User: The target is a bacterial nucleotidyltransferase domain-containing protein.

Target sequence: MAFQLEKITALAELYGTTRLYLFGSALDNPDEARDIDLACDGISGWKLYELAARLENELNIPFDVVPLSPPNKFTRLIEQRGRRLL

Starting nanobody, numbered sequentially: QVQLQESGGGLVQAGGSLRLSCAASGRGFRIPGMGWFRQAPGKEREFVATVYIRVDIPVYADFVKGRFTLSRDNAKNMVYLQMNSLKPEDTAVYYCGAYVREYRDGPLRSDDYWGQGTQVTVSS

The two are predicted to dock like this:
Amino acid sequence: MAFQLEKITALAELYGTTRLYLFGSALDNPDEARDIDLACDGISGWKLYELAARLENELNIPFDVVPLSPPNKFTRLIEQRGRRLL
Amino acid sequence: QVQLQESGGGLVQAGGSLRLSCAASGRGFRIPGMGWFRQAPGKEREFVATVYIRVDIPVYADFVKGRFTLSRDNAKNMVYLQMNSLKPEDTAVYYCGAYVREYRDGPLRSDDYWGQGTQVTVSS
């Protein structure tokens, strides 16, 4: 897990990410997680899906990569309860 | 496999409105995001808008903000693009796109799927 988090962070930075949070089931139950949930700033639009695809190819597990902007109730909850990776 | 079907294009006067629709159908796939691109003659395809379905967050290209609104029907895997205050420079073929995650034997695979496009023409 920790080694994979460094790779996740490095790839996200390569795509221009400025803030990155881990949230969801991988945060709560990392041994049972079926996918990895990330939220980020610094990239938007279709590029978020491109990052997710690159991560899935490298790590062979599904990723959801969602934006932190514009902020709403869900993004604020991620910022409050998520694990900041970048 | 995913099938994408656009509708709602047409000819409209400058200042007018159109509503584009896209329906996604299929099984055995998850669709984390859907959206719209456009391509004018002689130009590259450009991003218009997408919605991140899990968090229901729409994101727009800078040229679109304030004029277009992306919405969706949660029950039907449908997205809509309400286009208001249309300008001649909005003339293009509009493509629905979906980011699709496949759950098949072997390595996890994710792909983009595109509709056939719907023509939007804005006259001066």

Model: Every structure and binding effect here is computed rather than measured.

User: The first trial puts leucine in place of binder Val55 and serine in place of Ile57. What happens?

Model: Val55 touches target Val66, and Ile57 lies against target Pro67, Pro70 and Asn72. Predicted binding is weaker, so the starting design remains the parent. No reliable pose emerges, though serine may give up useful nonpolar contact.

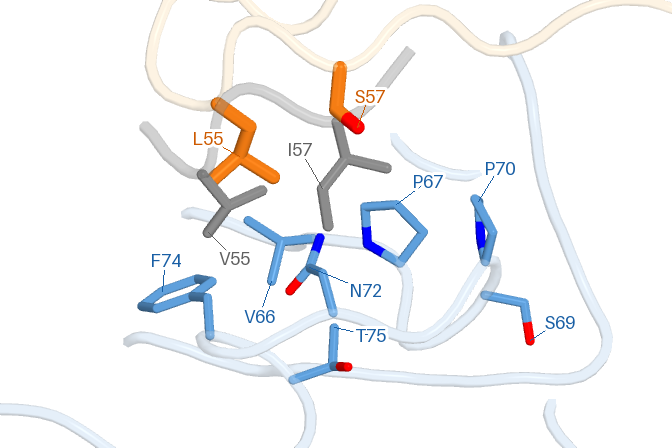
Leucine 55 and serine 57 near target Val66, Pro67 and Pro70, with old side chains gray, new ones orange and target residues blue. Each close-up shows one of several predicted models, with close polar atoms joined by dashes; the discussion ignores those that don't recur across predictions.

User: What about leucine in place of Tyr99?

Model: This CDR3 tyrosine rests on target Tyr49, Ala52 and Ala53, hydrogen bonding to Glu56 and the Ala53 backbone. The substitution weakens predicted binding and is dropped. Leucine's side chain cannot form hydrogen bonds, which may explain the loss.

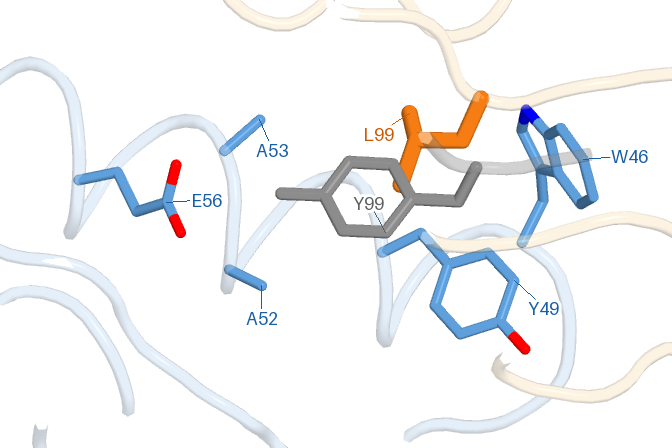
Leucine 99 with target Tyr49, Ala53 and Glu56.

User: And phenylalanine in place of Gly33?

Model: Gly33, in CDR1, only grazes target Trp46 and Tyr49. Predicted binding is much weaker, and the parent stays. There is probably too little room for a ring.

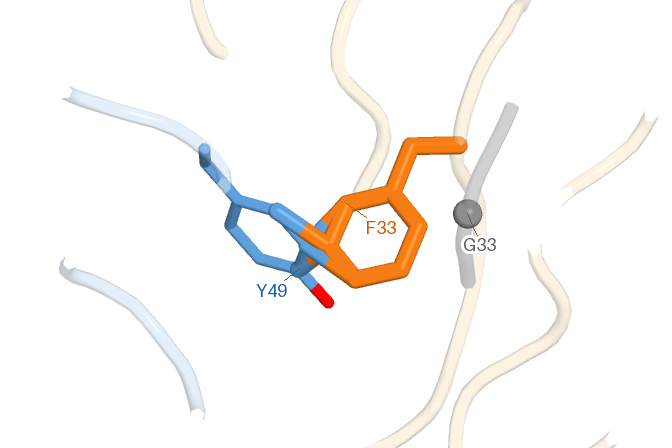
Phenylalanine 33 with target Tyr49.

User: How about threonine in place of Gly33, phenylalanine in place of Tyr52 and arginine in place of Tyr103?

Model: Gly33 makes little contact and Tyr103 nothing lasting, while Tyr52 touches target Leu48, Tyr49 and Pro67 and hydrogen bonds to the Gly45 backbone. With weaker predicted binding, the set is discarded. The missing hydroxyl at 52 is one possible cause.

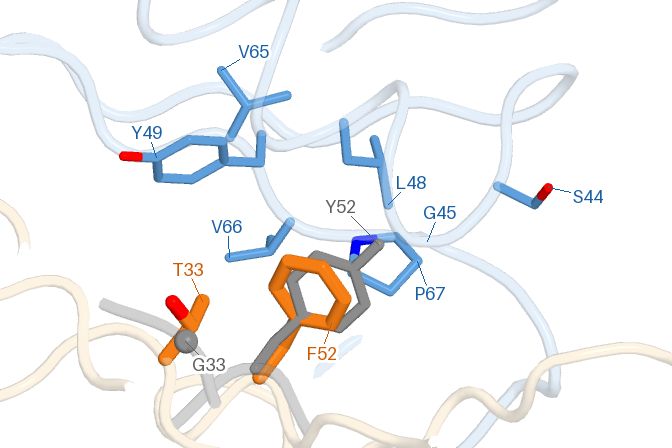
Phenylalanine 52 and threonine 33 with target Gly45, Tyr49 and Pro67.

User: What follows from glutamine in place of Gly97 and tyrosine in place of Arg101?

Model: Gly97 brushes target Trp46. Arg101 forms salt bridges with target Glu56 and Asp64, touches Pro62 and bonds to the Phe63 backbone. Predicted binding is far weaker, so neither is kept. Lost charge pairing or crowding at 97 could be responsible.

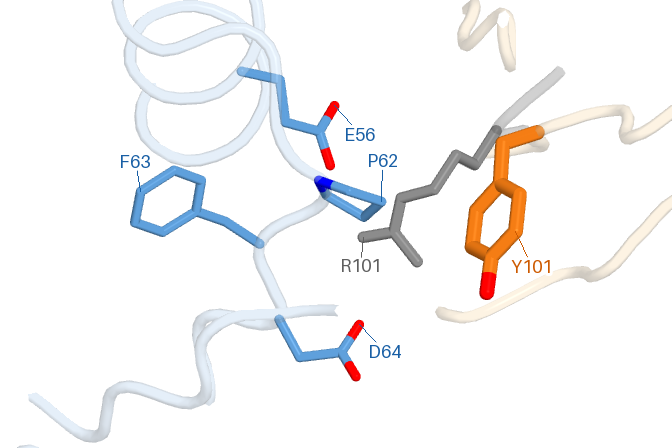
Tyrosine 101, overlaid on the parent's pose, with target Glu56, Pro62 and Asp64.

User: Suppose there is serine in place of Arg30, threonine in place of Gly33, isoleucine in place of Pro107 and glutamate in place of Arg109?

Model: Arg30 pairs with target Asp64, Gly33 and Pro107 skim the surface, and Arg109 has no stable partner. The variant is predicted to bind much more weakly and is dropped. Its more negative charge may suit this acidic site poorly.

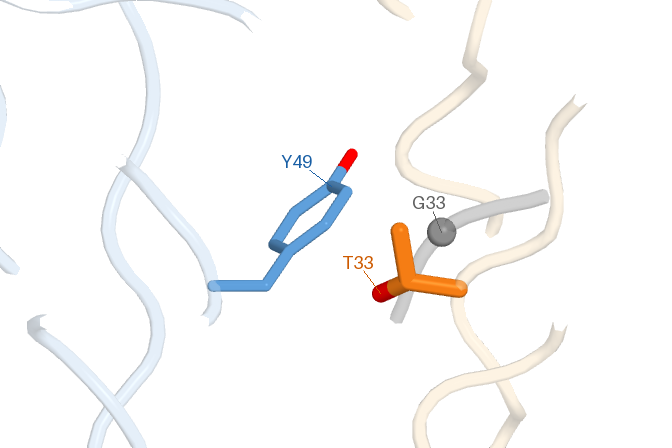
Threonine 33 with target Tyr49.

User: What of phenylalanine in place of Val55 and arginine in place of Tyr99?

Model: Val55 touches only target Val66, while Tyr99 lies along the target helix from Tyr49 to Glu56. Predicted binding is stronger, making this the parent. Phe55 reaches target Phe23, Asp64, Val66 and Phe74, and Arg99 still rests on target Tyr49 and Ala53. Binder Ile57 leaves target Pro70 and Asn72. Better filling of a hydrophobic patch plausibly helps, though neither substitution is tested alone.

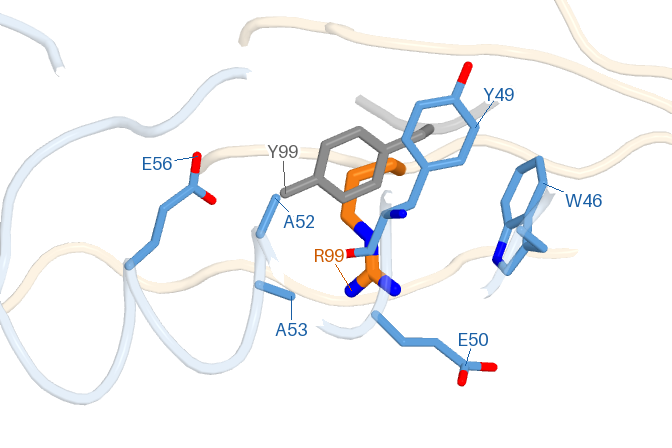
Arginine 99 with target Tyr49, Ala53 and Glu56.

User: And leucine in place of Gly35, alanine in place of Tyr52 and asparagine in place of Ser110?

Model: Gly35 grazes target Trp46, Tyr52 lies against target Leu48, Tyr49 and Pro67, and Ser110 hydrogen bonds to target Glu56 and Asn57. Much weaker predicted binding leaves the parent in place. Removing the ring or crowding position 35 might spoil the fit.

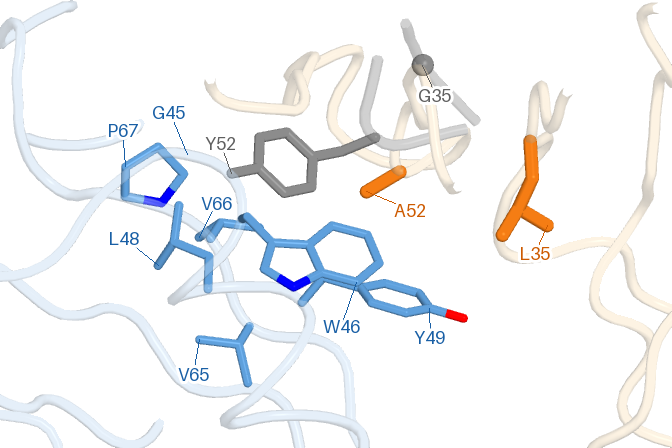
Alanine 52 and leucine 35 with target Trp46, Tyr49 and Pro67.

User: What about tryptophan in place of Val51, aspartate in place of Tyr52, lysine in place of Arg54 and leucine in place of Arg101?

Model: Val51 and Tyr52 contact target Tyr49, and the two arginines between them pair with target Asp35, Asp37, Glu56 and Asp64. Predicted binding is far weaker, and nothing carries forward. Adding an acid and removing a positive charge near those carboxylates is probably unfavorable.

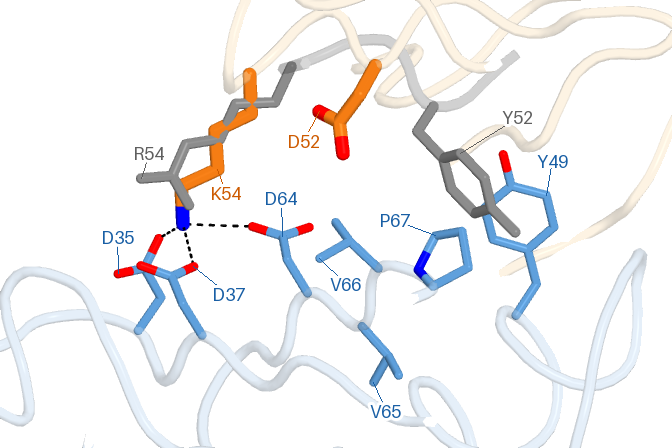
Aspartate 52 and lysine 54 with target Asp35, Asp37, Tyr49 and Asp64.

User: How does lysine in place of Arg54 fare with leucine in place of Asp112?

Model: Arg54 pairs with target Asp35, Asp37 and Asp64, and Asp112 hydrogen bonds to target Trp46. The pair strengthens predicted binding and enters the parent. Lys54 keeps all three salt bridges, and Leu112 covers target Trp46, Tyr49 and Glu50, although binder Arg101 loses its bridge to target Asp64. A nonpolar side chain may suit those aromatic rings better.

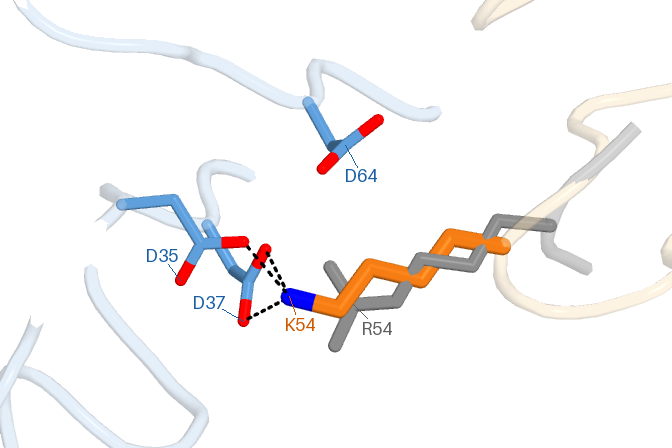
Lysine 54 with target Asp35, Asp37 and Asp64.

User: And leucine in place of Met34, tyrosine in place of Phe55 and isoleucine in place of Leu108?

Model: Met34 and Leu108 bond through their backbones to target Tyr49 and Asn60 respectively, and Phe55 occupies the hydrophobic patch. Predicted binding is about the same, so the parent stands. Both backbone bonds survive, and Tyr55 trades contact with target Val66 for a hydrogen bond to Asp37, perhaps an even exchange.

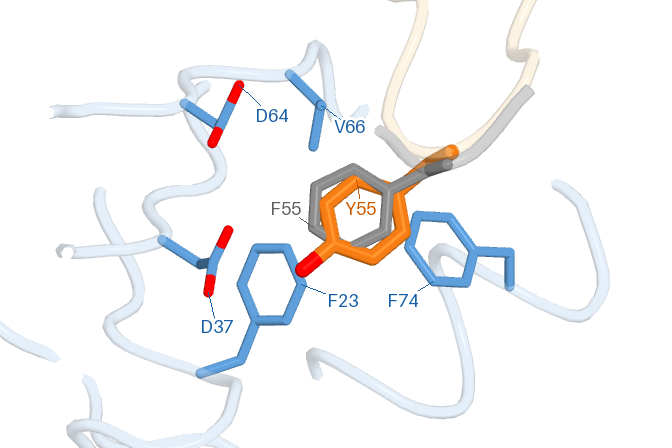
Tyrosine 55 with target Phe23, Asp37, Val66 and Phe74.

User: What happens with alanine in place of Gly33, asparagine in place of Tyr52, tyrosine in place of Arg99 and isoleucine in place of Leu112?

Model: All four border target Tyr49, Gly33 only faintly, and Arg99 now pairs with target Glu56. Predicted binding hardly changes, and the parent is retained. Ala33, Tyr99 and Ile112 all touch target Tyr49, while Asn52 hydrogen bonds to the target's Val65 backbone and Tyr99 to its Glu56. These contacts may offset the lost ring at 52 and the lost salt bridge.

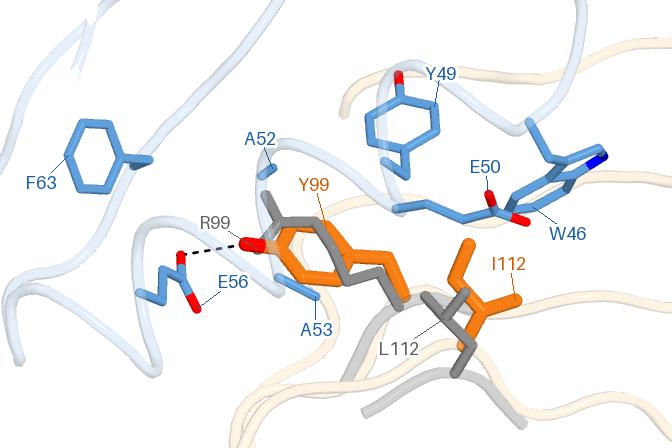
Tyrosine 99 and isoleucine 112 with target Trp46, Tyr49 and Glu56.

User: What about arginine in place of Ile57?

Model: In this parent, Ile57 touches target Phe74. Predicted binding becomes stronger, and the arginine is kept. It holds that contact and adds hydrogen bonds to the target backbone at Pro67, Ser69 and Pro70, suggesting that a long donor suits this loop's carbonyls.

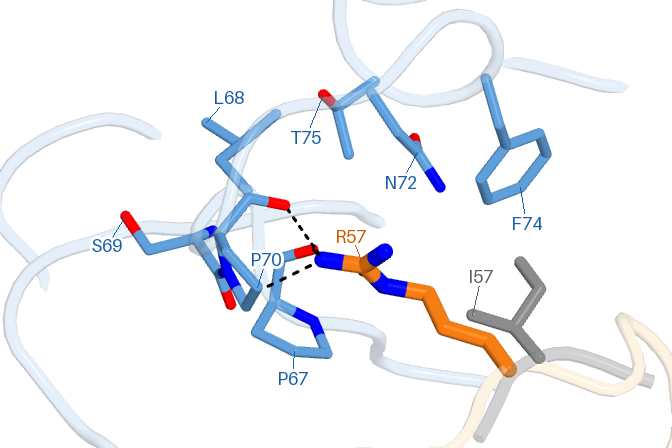
Arginine 57 with target Pro67, Ser69, Pro70 and Phe74.

User: And threonine in place of Gly33, isoleucine in place of Leu108 and lysine in place of Arg109?

Model: Gly33 skims target Tyr49, Leu108 lies on target Glu56 and Asn60 through Pro62, and Arg109 brushes target Asn57. Stronger predicted binding makes this the parent. Thr33 and binder Phe37 now press against target Tyr49, and the binder's Gly35 backbone bonds to it. Ile108 stays on the same loop, and Lys109 remains peripheral. Closer packing around that tyrosine may help, but threonine also appears in two earlier losing sets, so its own contribution is uncertain.

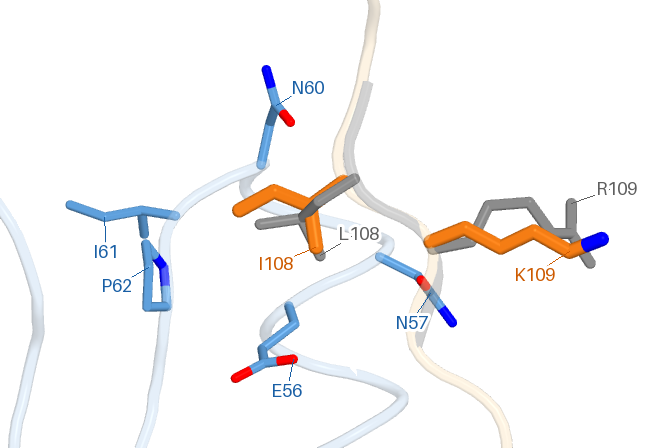
Isoleucine 108 and lysine 109 with target Asn57, Asn60, Ile61 and Pro62.

User: How about aspartate in place of Thr50 and glycine in place of Ala98?

Model: Thr50 touches and hydrogen bonds to target Tyr49, while Ala98 grazes target Trp46 and Tyr49. Predicted binding is essentially unchanged, and neither is adopted. Both new residues repeat the old contacts, which probably explains the tie.

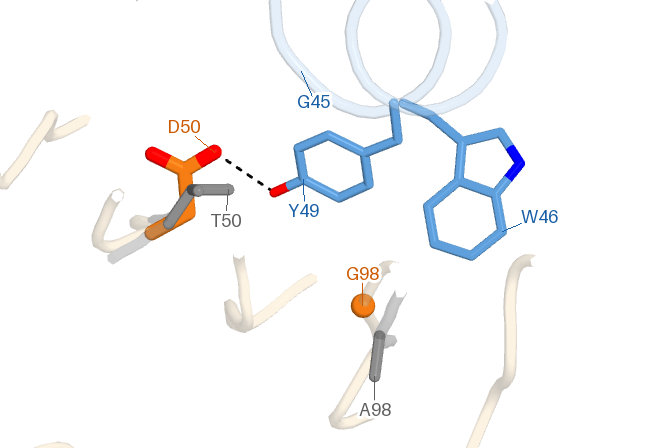
Aspartate 50 and glycine 98 with target Gly45, Trp46 and Tyr49.

User: What of arginine in place of Pro32, glutamine in place of Glu102, asparagine in place of Pro107 and glycine in place of Asp111?

Model: Pro32 and Pro107 just reach target Asp64 and Asn60 respectively, and neither acid has a lasting contact. Predicted binding is stronger, and all four carry forward. Arg32 and binder Arg99 gain salt bridges to target Asp64, and Asn107 hydrogen bonds to target Asn60. Shedding two acids may also ease repulsion, though the effects cannot be separated.

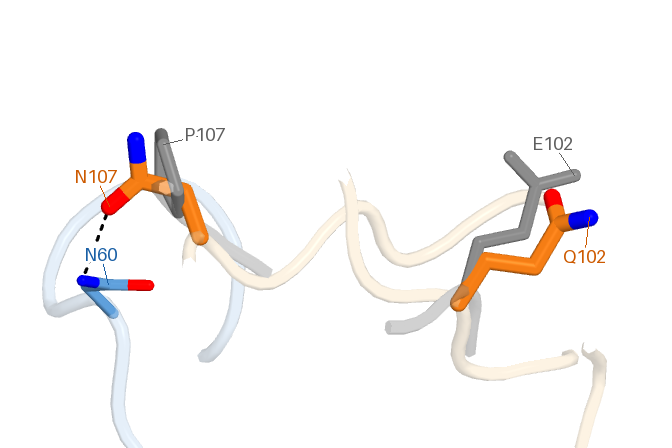
Asparagine 107 and glutamine 102 with target Asn60.

User: Which design is best overall?

Model: The one from that trial, with far stronger predicted binding than the start: QVQLQESGGGLVQAGGSLRLSCAASGRGFRIRTMGWFRQAPGKEREFVATVYIKFDRPVYADFVKGRFTLSRDNAKNMVYLQMNSLKPEDTAVYYCGARVRQYRDGNIKSGLYWGQGTQVTVSS

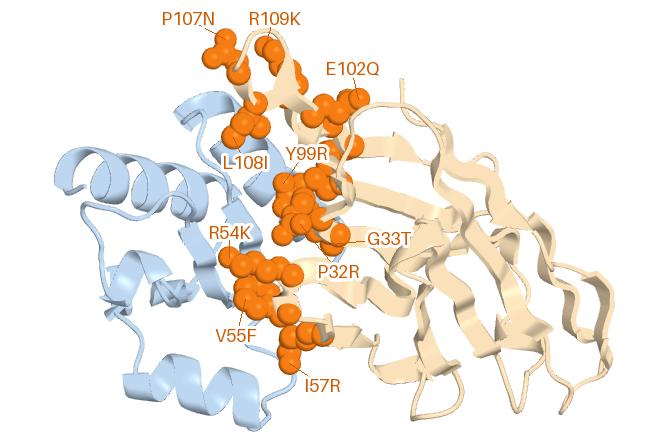
The final complex, with the target pale blue, the binder pale orange and side chains that differ from the start as orange spheres.

User: What does this target want from a binder?

Model: The predictions favor positive side chains at binder positions 32, 54, 99 and 101, facing target Asp35, Asp37, Glu56 and Asp64, although tyrosine also serves at 99. They favor an aromatic ring at 55 against target Phe23 and Phe74, arginine at 57 for the neighboring loop's backbone, and a branched nonpolar residue at 108 beside target Pro62.

Around target Trp46 and Tyr49, they favor close packing by binder Phe37, leucine or isoleucine at 112, and a small residue such as threonine at 33.

They disfavor phenylalanine at 33 and leucine at 99. Less certainly, since the evidence comes from combined substitutions, they argue against losing Arg101, placing alanine or aspartate at 52, or making the binder substantially more negative.